The target was a bacterial MarR family transcriptional regulator, with this sequence: MAQTPRVQIRRIYDDPEDSDGARILVDRLWPRGISKDRAQLTDWCKEVAPSTDLRKWYSHDPARFDEFADRYRTELTSDDEQKAALQKLKSFVAEGPVTLLTATKEPKISEAEVLLRMLTGH

The starting design was a 73-residue minibinder: MNWIEQLKLIAEKYGKFSVEELTELLAEFLKNNSKDEEIQKMSISEFSREAVELLSKGEWDDFEEYIELILEQ

Predicted structure:
């Protein structure tokens, strides 16, 4: 019985679990206080992150999340580097369970949430 | 503007870190996010002006984002 969804979000500060599958950091910047040995990453997919201009405009404002999500999805389908990074994420999902990792405190209004929705068809 | 003045502006904006603490965080940020092997090997006390001067305006924006992420923890 699967106890873990095929794609999930966890904070990088949570201890790694065998059920995590492929552990993919999707933050643009390396988080403080985590060594690469401790992170046990499959990949640091920083190229999938929203553009600098979009991140600065959003500023993690919950009132802007829906527009942020729309603009980020547009970037992911039009920008060559972000498109390639998204395709790499999709290939991990095709191979097995994936855990998207982020340092942000509110994953539900993060870029990782937008990626989760795109990777799961929602 | 030199990098110490930039750190003073950041310290004033967020109010949680001294300039000395931000200097240590800047070195940590550069080590974790730089591809330059010499920067990656530097201790905070060996932090050179040349390494800091390689920062672009975009990297200062990234450093400020790094500070914001720390404060969210």
């Amino acid at each position: 019985m699967a106890q873990t969804p095929r794609v999930q979000i966890r904070r990088i500060y949570d201890d790694p679990e065998d059920s995590d599958g492929a552990r993919i950091l999707v933050d643009r910047l390396w988080p403080r206080g985590i060594s690469k040995d401790r992170a046990q990453l499959t990949d640091w997919c920083k190229e999938v992150a929203p553009s600098t201009d979009l991140r600065k405009w959003y500023s993690h404002d919950p009132a802007r999340f829906d527009e942020f999500a729309d603009r980020y999805r547009t970037e992911l389908t039009s920008d060559d580097e972000q498109k390639a990074a998204l395709q790499k994420l999709k290939s991990f999902v095709a191979e097995g369970p994936v855990t998207l990792l982020t340092a942000t405190k509110e994953p539900k209004i993060s870029e990782a949430e937008v990626l989760l929705r795109m990777l799961t068809g929602h | 503007m030199n990098w110490i003045e930039q750190l003073k502006l950041i310290a004033e904006k967020y109010g949680k870190f001294s300039v000395e603490e931000l200097t240590e965080l800047l070195a940590e940020f550069l080590k974790n996010n730089s591809k330059d092997e010499e920067i990656q090997k530097m201790s905070i006390s060996e932090f050179s002006r040349e390494a800091v001067e390689l920062l672009s305006k975009g990297e200062w924006d990234d450093f400020e984002e790094y500070i914001e992420l720390i404060l969210e923890q």

The site centered on a target loop running through R28, L29, W30, R32 and G33, where positively charged arginines flanked a hydrophobic leucine and tryptophan. Around it lay the target's K36, K46, R55, K56 and H60 on helices, R11 on a strand, and another loop from A103 to K105. The binder faced this surface with helix 2 (E28, F29, N32, N33) and helix 5 (D61, D62, E65, Y66, I70).

All structures and outcomes described here were computed from models of the interface, and none was measured. Each mutant was made from the best design so far, called the baseline, and compared with it.

Under E28→Q, the interface was predicted to become weaker. The binder's E28, on helix 2, had formed a salt bridge with the target's R32. Glutamine is about the same size but uncharged, and the mutant could not be placed reliably on the target. Losing the attraction to the arginine was a likely cause, and E28 stayed.

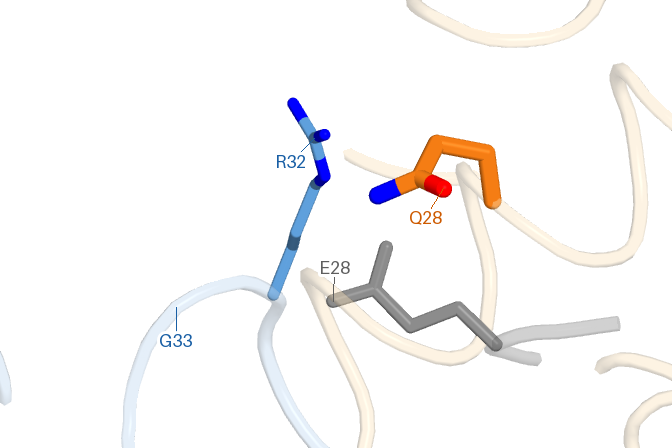
E28→Q laid onto the earlier design's pose, with the old side chain in gray, the new one in orange and the target's R32 and G33 in blue. Dashes in these pictures mark polar contacts in a single prediction; the text goes by what most predictions agree on, which may be fewer bonds.

The D62→Y form of the binder was modelled as gripping the target less tightly. On helix 5, D62 had rested against the target's R28 and L29 and made salt bridges with R28 and R55. With tyrosine, no dependable binding arrangement emerged. A bulky, neutral ring was probably a poor substitute for a small acid between arginines, and the replacement was dropped.

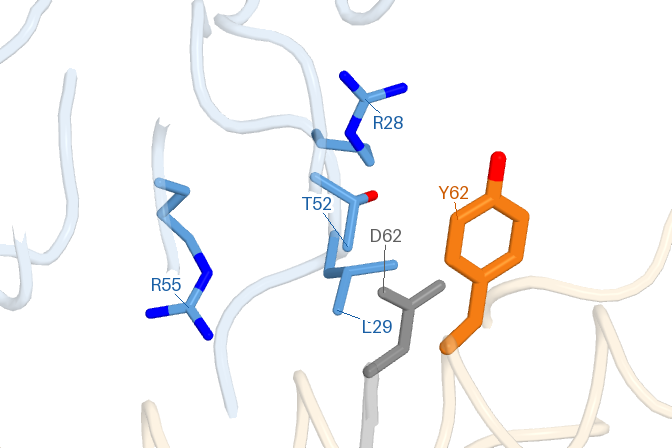
D62→Y with the target's R28, L29, T52 and R55.

After N33→F, the predicted interface was far less stable. The binder's N33, on helix 2, had made a hydrogen bond to the backbone of the target's W30. A phenylalanine side chain cannot make that bond and needs more room, either of which might explain why the mutant's position on the target was uncertain. The baseline kept its asparagine.

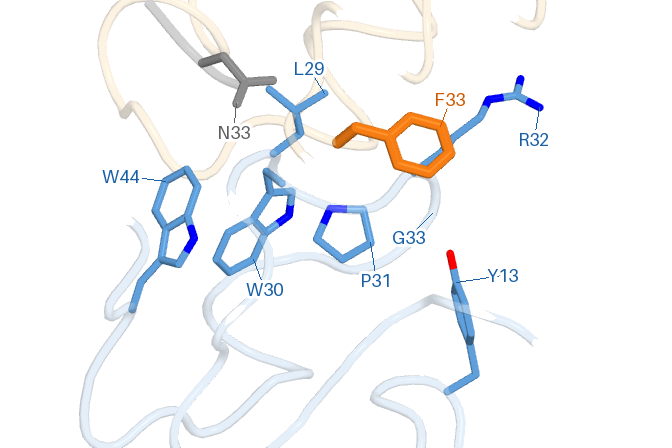
N33→F laid onto the earlier design's pose, with target residues including L29, W30, R32 and W44.

In the prediction, L69→V seemed to hurt binding badly. L69, on binder helix 5, had no consistent contact with the target, and the mutant gave no trustworthy complex, so the contacts did not explain the result. Valine is shorter than leucine and less comfortable in a helix, which may have disturbed the binder's own structure. It was not kept.

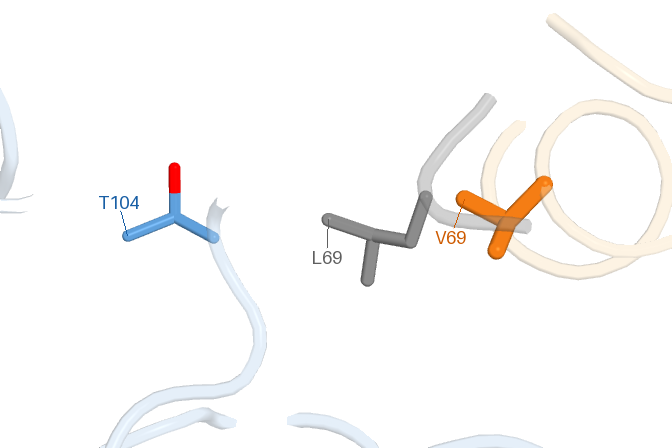
L69→V with the target's T104.

With F29→Y, the computed interface became neither stronger nor weaker. Either ring, projecting from binder helix 2, lay against the target's L29. Elsewhere, the binder's E65 gained a salt bridge to target R28, and the backbone of its Q73 gained a hydrogen bond to target K105, while its D62 lost contact with target L29 and R55. These shifts may have cancelled out, and the starting design remained the baseline.

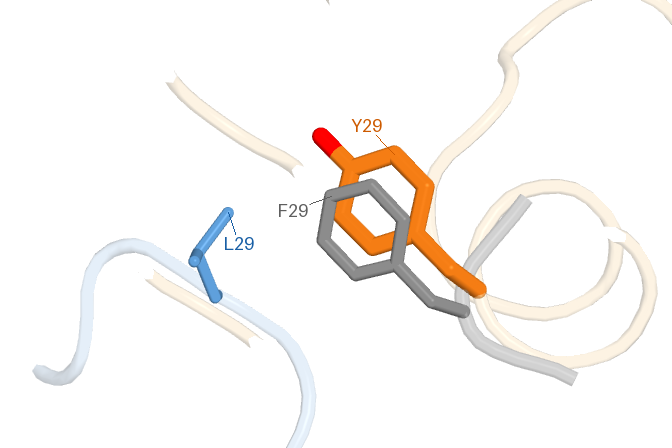
F29→Y with the target's L29.

The L54→K form was predicted to hold the target more tightly, and it became the baseline. Neither leucine nor lysine at this helix 4 position made lasting contact with the target, so the benefit appeared to be indirect. The binder's E28 gained a hydrogen bond to the backbone of target G33, and its N33 settled against target W30. Its E65 also picked up a salt bridge to target R28, while its D62 lost the one to target R55. How the lysine brought this about was unclear.

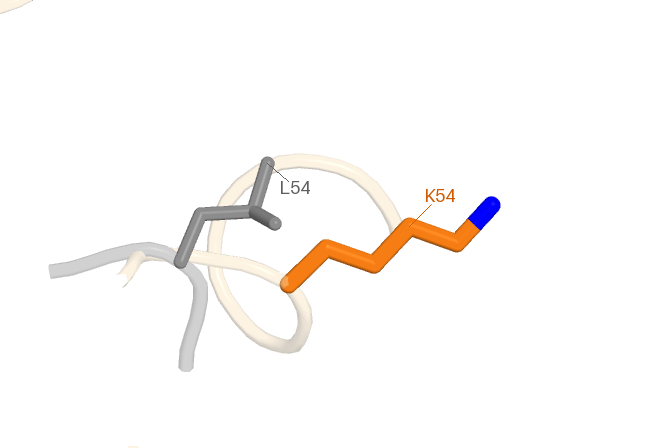
L54→K, with no target residue close enough to be drawn.

The modelled interface after F17→V + N32→T + D62→M + L69→K was much less stable, and the set was discarded. In the baseline, the binder's N32 had leaned on target W30, its D62 had paired with target R28, and its L69 had grazed target L29. F17, in a binder loop, had no regular target partner. The mutant had no credible placement. Removing the acid at 62 could have contributed, as with tyrosine earlier, but no single replacement could be blamed.

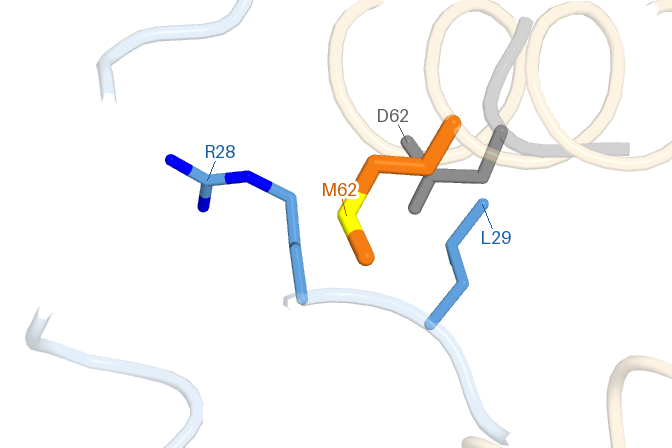
D62→M with the target's R28 and L29.

E28→T + N32→V + E65→Q + Y66→Q appeared to do severe harm to predicted binding. The binder's E28 and Y66 had both lain against target R32, with E28 also bonding to the G33 backbone, and its N32 had touched target W30. Its E65 had bridged the target's R28 and R55 while contacting L29. The mutant, whose position could not be established, brought less negative charge to a positive surface and lacked the ring beside R32. Any of these losses might have mattered, and the baseline stood.

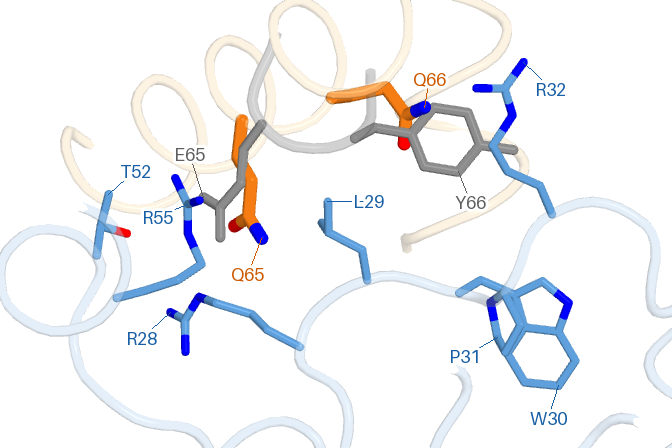
E65→Q + Y66→Q with target residues including R28, L29, R32 and R55.

Under N33→F, now on the baseline carrying K54, the interface was expected to become far weaker. Here the binder's N33 had nestled against the target's L29 and W30 as well as bonding to the W30 backbone. Phenylalanine again left the complex ill defined and was rejected. The repeat suggested that a small polar side chain suited this spot despite its hydrophobic neighbors.

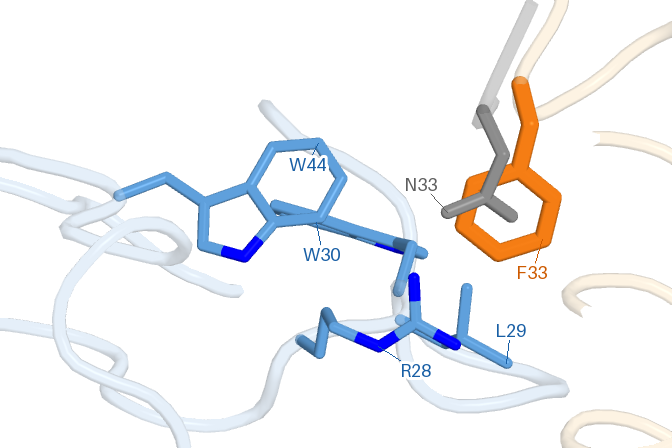
N33→F with the target's R28, L29, W30 and W44.

The F29→Y form of this same baseline gripped the target far less tightly in the model. The binder's F29 had still been resting on target L29, but with tyrosine no reliable complex was found. Because the same added hydroxyl had been neutral in the starting design, its cost apparently depended on the rest of the binder, in a way the contacts did not reveal. Phenylalanine stayed.

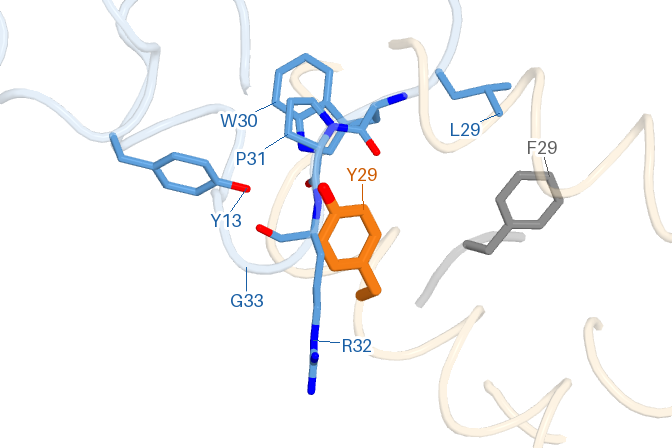
F29→Y laid onto the earlier design's pose, with target residues including Y13, L29, W30 and R32.

After N33→W + E65→I + Y66→Q + Q73→N, the interface was computed to be much less stable. The original binder residues had reached across the site: N33 to the target's L29 and W30, E65 to its R28, L29 and R55, Y66 to its R32, and the terminal Q73 to its K105 through hydrogen bonds. The mutant could not be positioned with any certainty and was set aside. A large ring at 33 and a lost charge at 65 resembled earlier setbacks, though their effects could not be separated here.

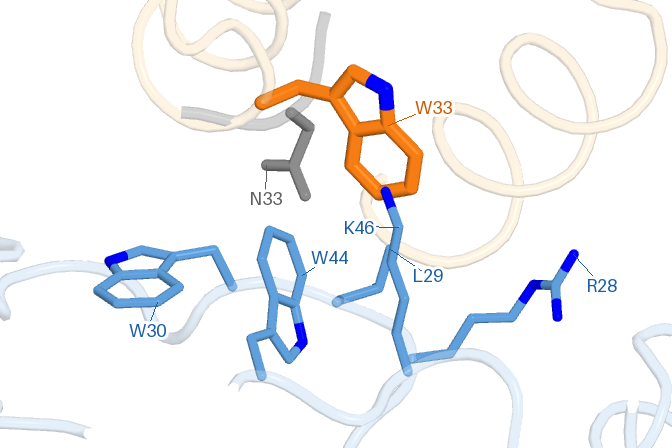
N33→W with the target's R28, L29, W30, W44 and K46.

E72→L seemed to help predicted binding, and it joined K54 in the baseline. Near the end of binder helix 5, E72 had made a hydrogen bond to the target's H60. Leucine sat against that histidine instead, the binder's L69 moved in on it too, and its Q73 gained contact with target A103. A histidine ring offers a flat face as well as polar edges, and covering it with nonpolar side chains was plausibly worth more than the hydrogen bond.

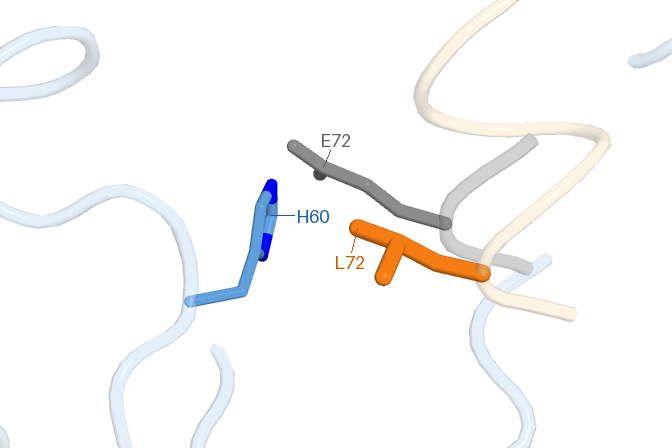
E72→L with the target's H60.

With L72→F, the modelled interface became far weaker. Phenylalanine still lay against the target's H60 and even added a hydrogen bond between its backbone and that of target K105, but the binder's L69 lost its contact with H60. The larger, stiffer side chain may have fitted less well around the histidine, although the contacts hardly accounted for so large a drop. Leucine was retained.

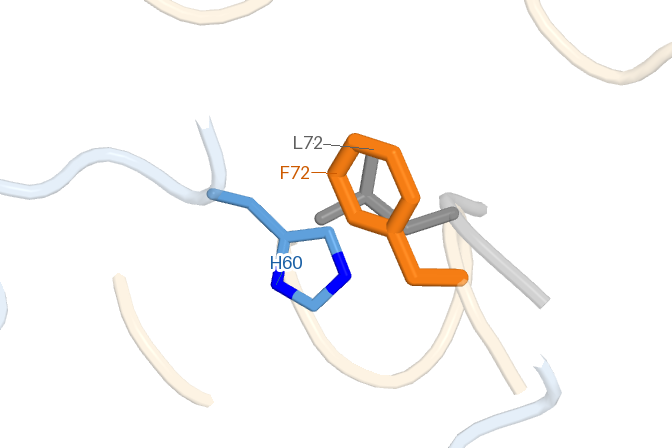
L72→F with the target's H60.

The E65→D form was predicted to grip the target much less tightly. From helix 5, aspartate kept the salt bridges to the target's R28 and R55 and added one to K56. However, it gave up glutamate's contact with target L29, and the binder's L69 came away from target H60. Charge alone was apparently not enough: glutamate's extra carbon probably let it reach the arginines while also covering the leucine. E65 stayed.

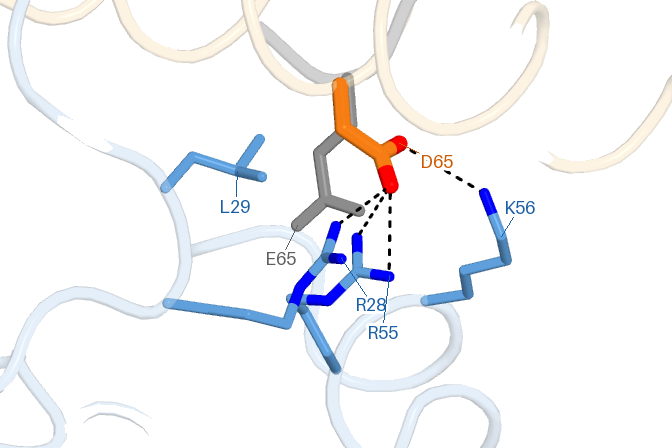
E65→D with the target's R28, L29, R55 and K56.

The computed interface after K35→E + I44→P + E59→K + L69→I was more stable, and the whole set entered the baseline. In a binder loop, E35 now just brushed the target's K46, where an acid might be more welcome than a lysine. P44, also in a loop, and K59, on helix 5, made no sustained target contact, like their predecessors. I69 only skimmed target L29, whereas L69 had lain against H60. Meanwhile, the backbone of binder N32 gained a hydrogen bond to target K36, and binder N33 lost its contact with target L29. No replacement could be credited alone, but the contact between position 69 and H60 was evidently dispensable in this combination.

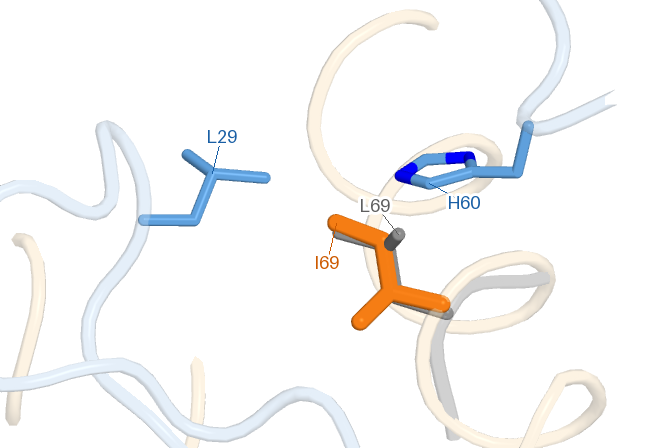
L69→I with the target's L29 and H60.

In the model, D62→H seemed to hurt binding greatly. The binder's D62 had paired with target R28 and rested on L29, while histidine made only glancing contact with that leucine. The binder's E65 and I69 now pressed against target R55, and its E68 formed a salt bridge there, but its L72 and Q73 lost their packing against target H60 and K105, respectively. This suggested that the aspartate had helped align helix 5, and it was kept.

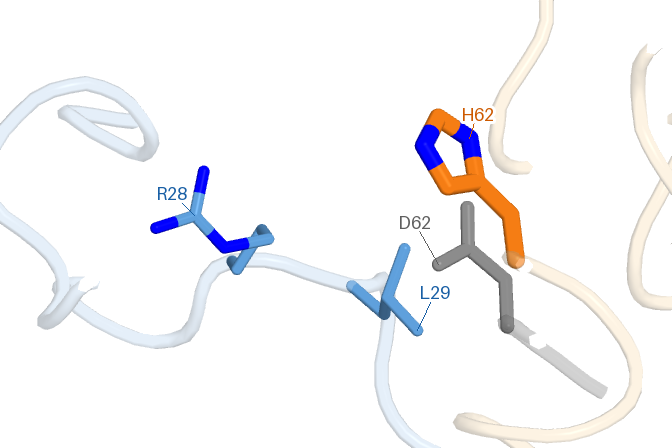
D62→H with the target's R28 and L29.

Under E28→Y + E35→F + E65→L + I70→L, the interface was predicted to become far weaker. The binder's E28 had bonded to the backbone of target G33, its E35 had lightly touched target K46, its E65 had engaged target R28, L29 and R55, and its I70 had lain against target R32. No convincing complex emerged for the mutant. Trading acids for largely hydrophobic side chains opposite a basic surface was a likely problem, though the individual effects were unresolved. The baseline was unchanged.

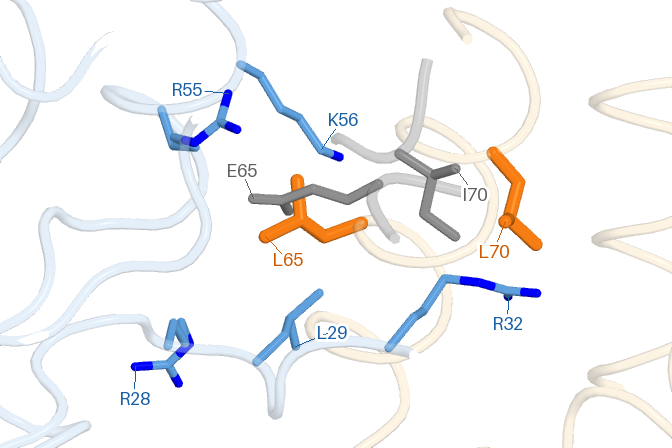
E65→L + I70→L with the target's R28, L29, R32, R55 and K56.

The best design overall carried K35→E + I44→P + L54→K + E59→K + L69→I + E72→L. It was predicted to bind far better than the starting design, and its interface was modelled with confidence.

Its sequence was: MNWIEQLKLIAEKYGKFSVEELTELLAEFLKNNSEDEEIQKMSPSEFSREAVEKLSKGKWDDFEEYIEIILLQ

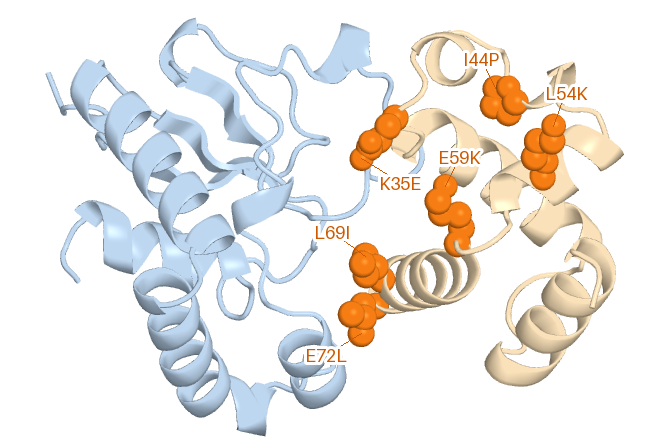
The whole final complex, with the target in pale blue, the binder in pale orange and the side chains that differ from the start as orange spheres.

Against this target, the predictions favored acids on binder helix 5 facing the arginines: aspartate at 62 for target R28, and glutamate at 65 for target R28 and R55, each also touching target L29. Farther along, they favored leucine at 72 against target H60, over either glutamate or phenylalanine. The binder's L25, Y66 and I70 packed around target R32, although none was tested alone.

On helix 2, the preferred residues were glutamate at 28 near target R32 and G33, phenylalanine at 29 against target L29, and a small, hydrogen-bonding asparagine at 33 for the backbone of target W30. Other polar side chains completed the modelled interface, with binder N32 at target W30 and K36, binder Q40 at target K36, and binder Q73 at target R11 and K105.

The predictions argued against removing the acids at binder positions 28 and 62, shortening the one at 65, putting aromatic rings at 33, 62 or 72, and using valine at 69. Tyrosine at 29 was neutral at best. They favored keeping these central charged and polar contacts intact while varying the rim of the interface and positions beyond it, such as 54.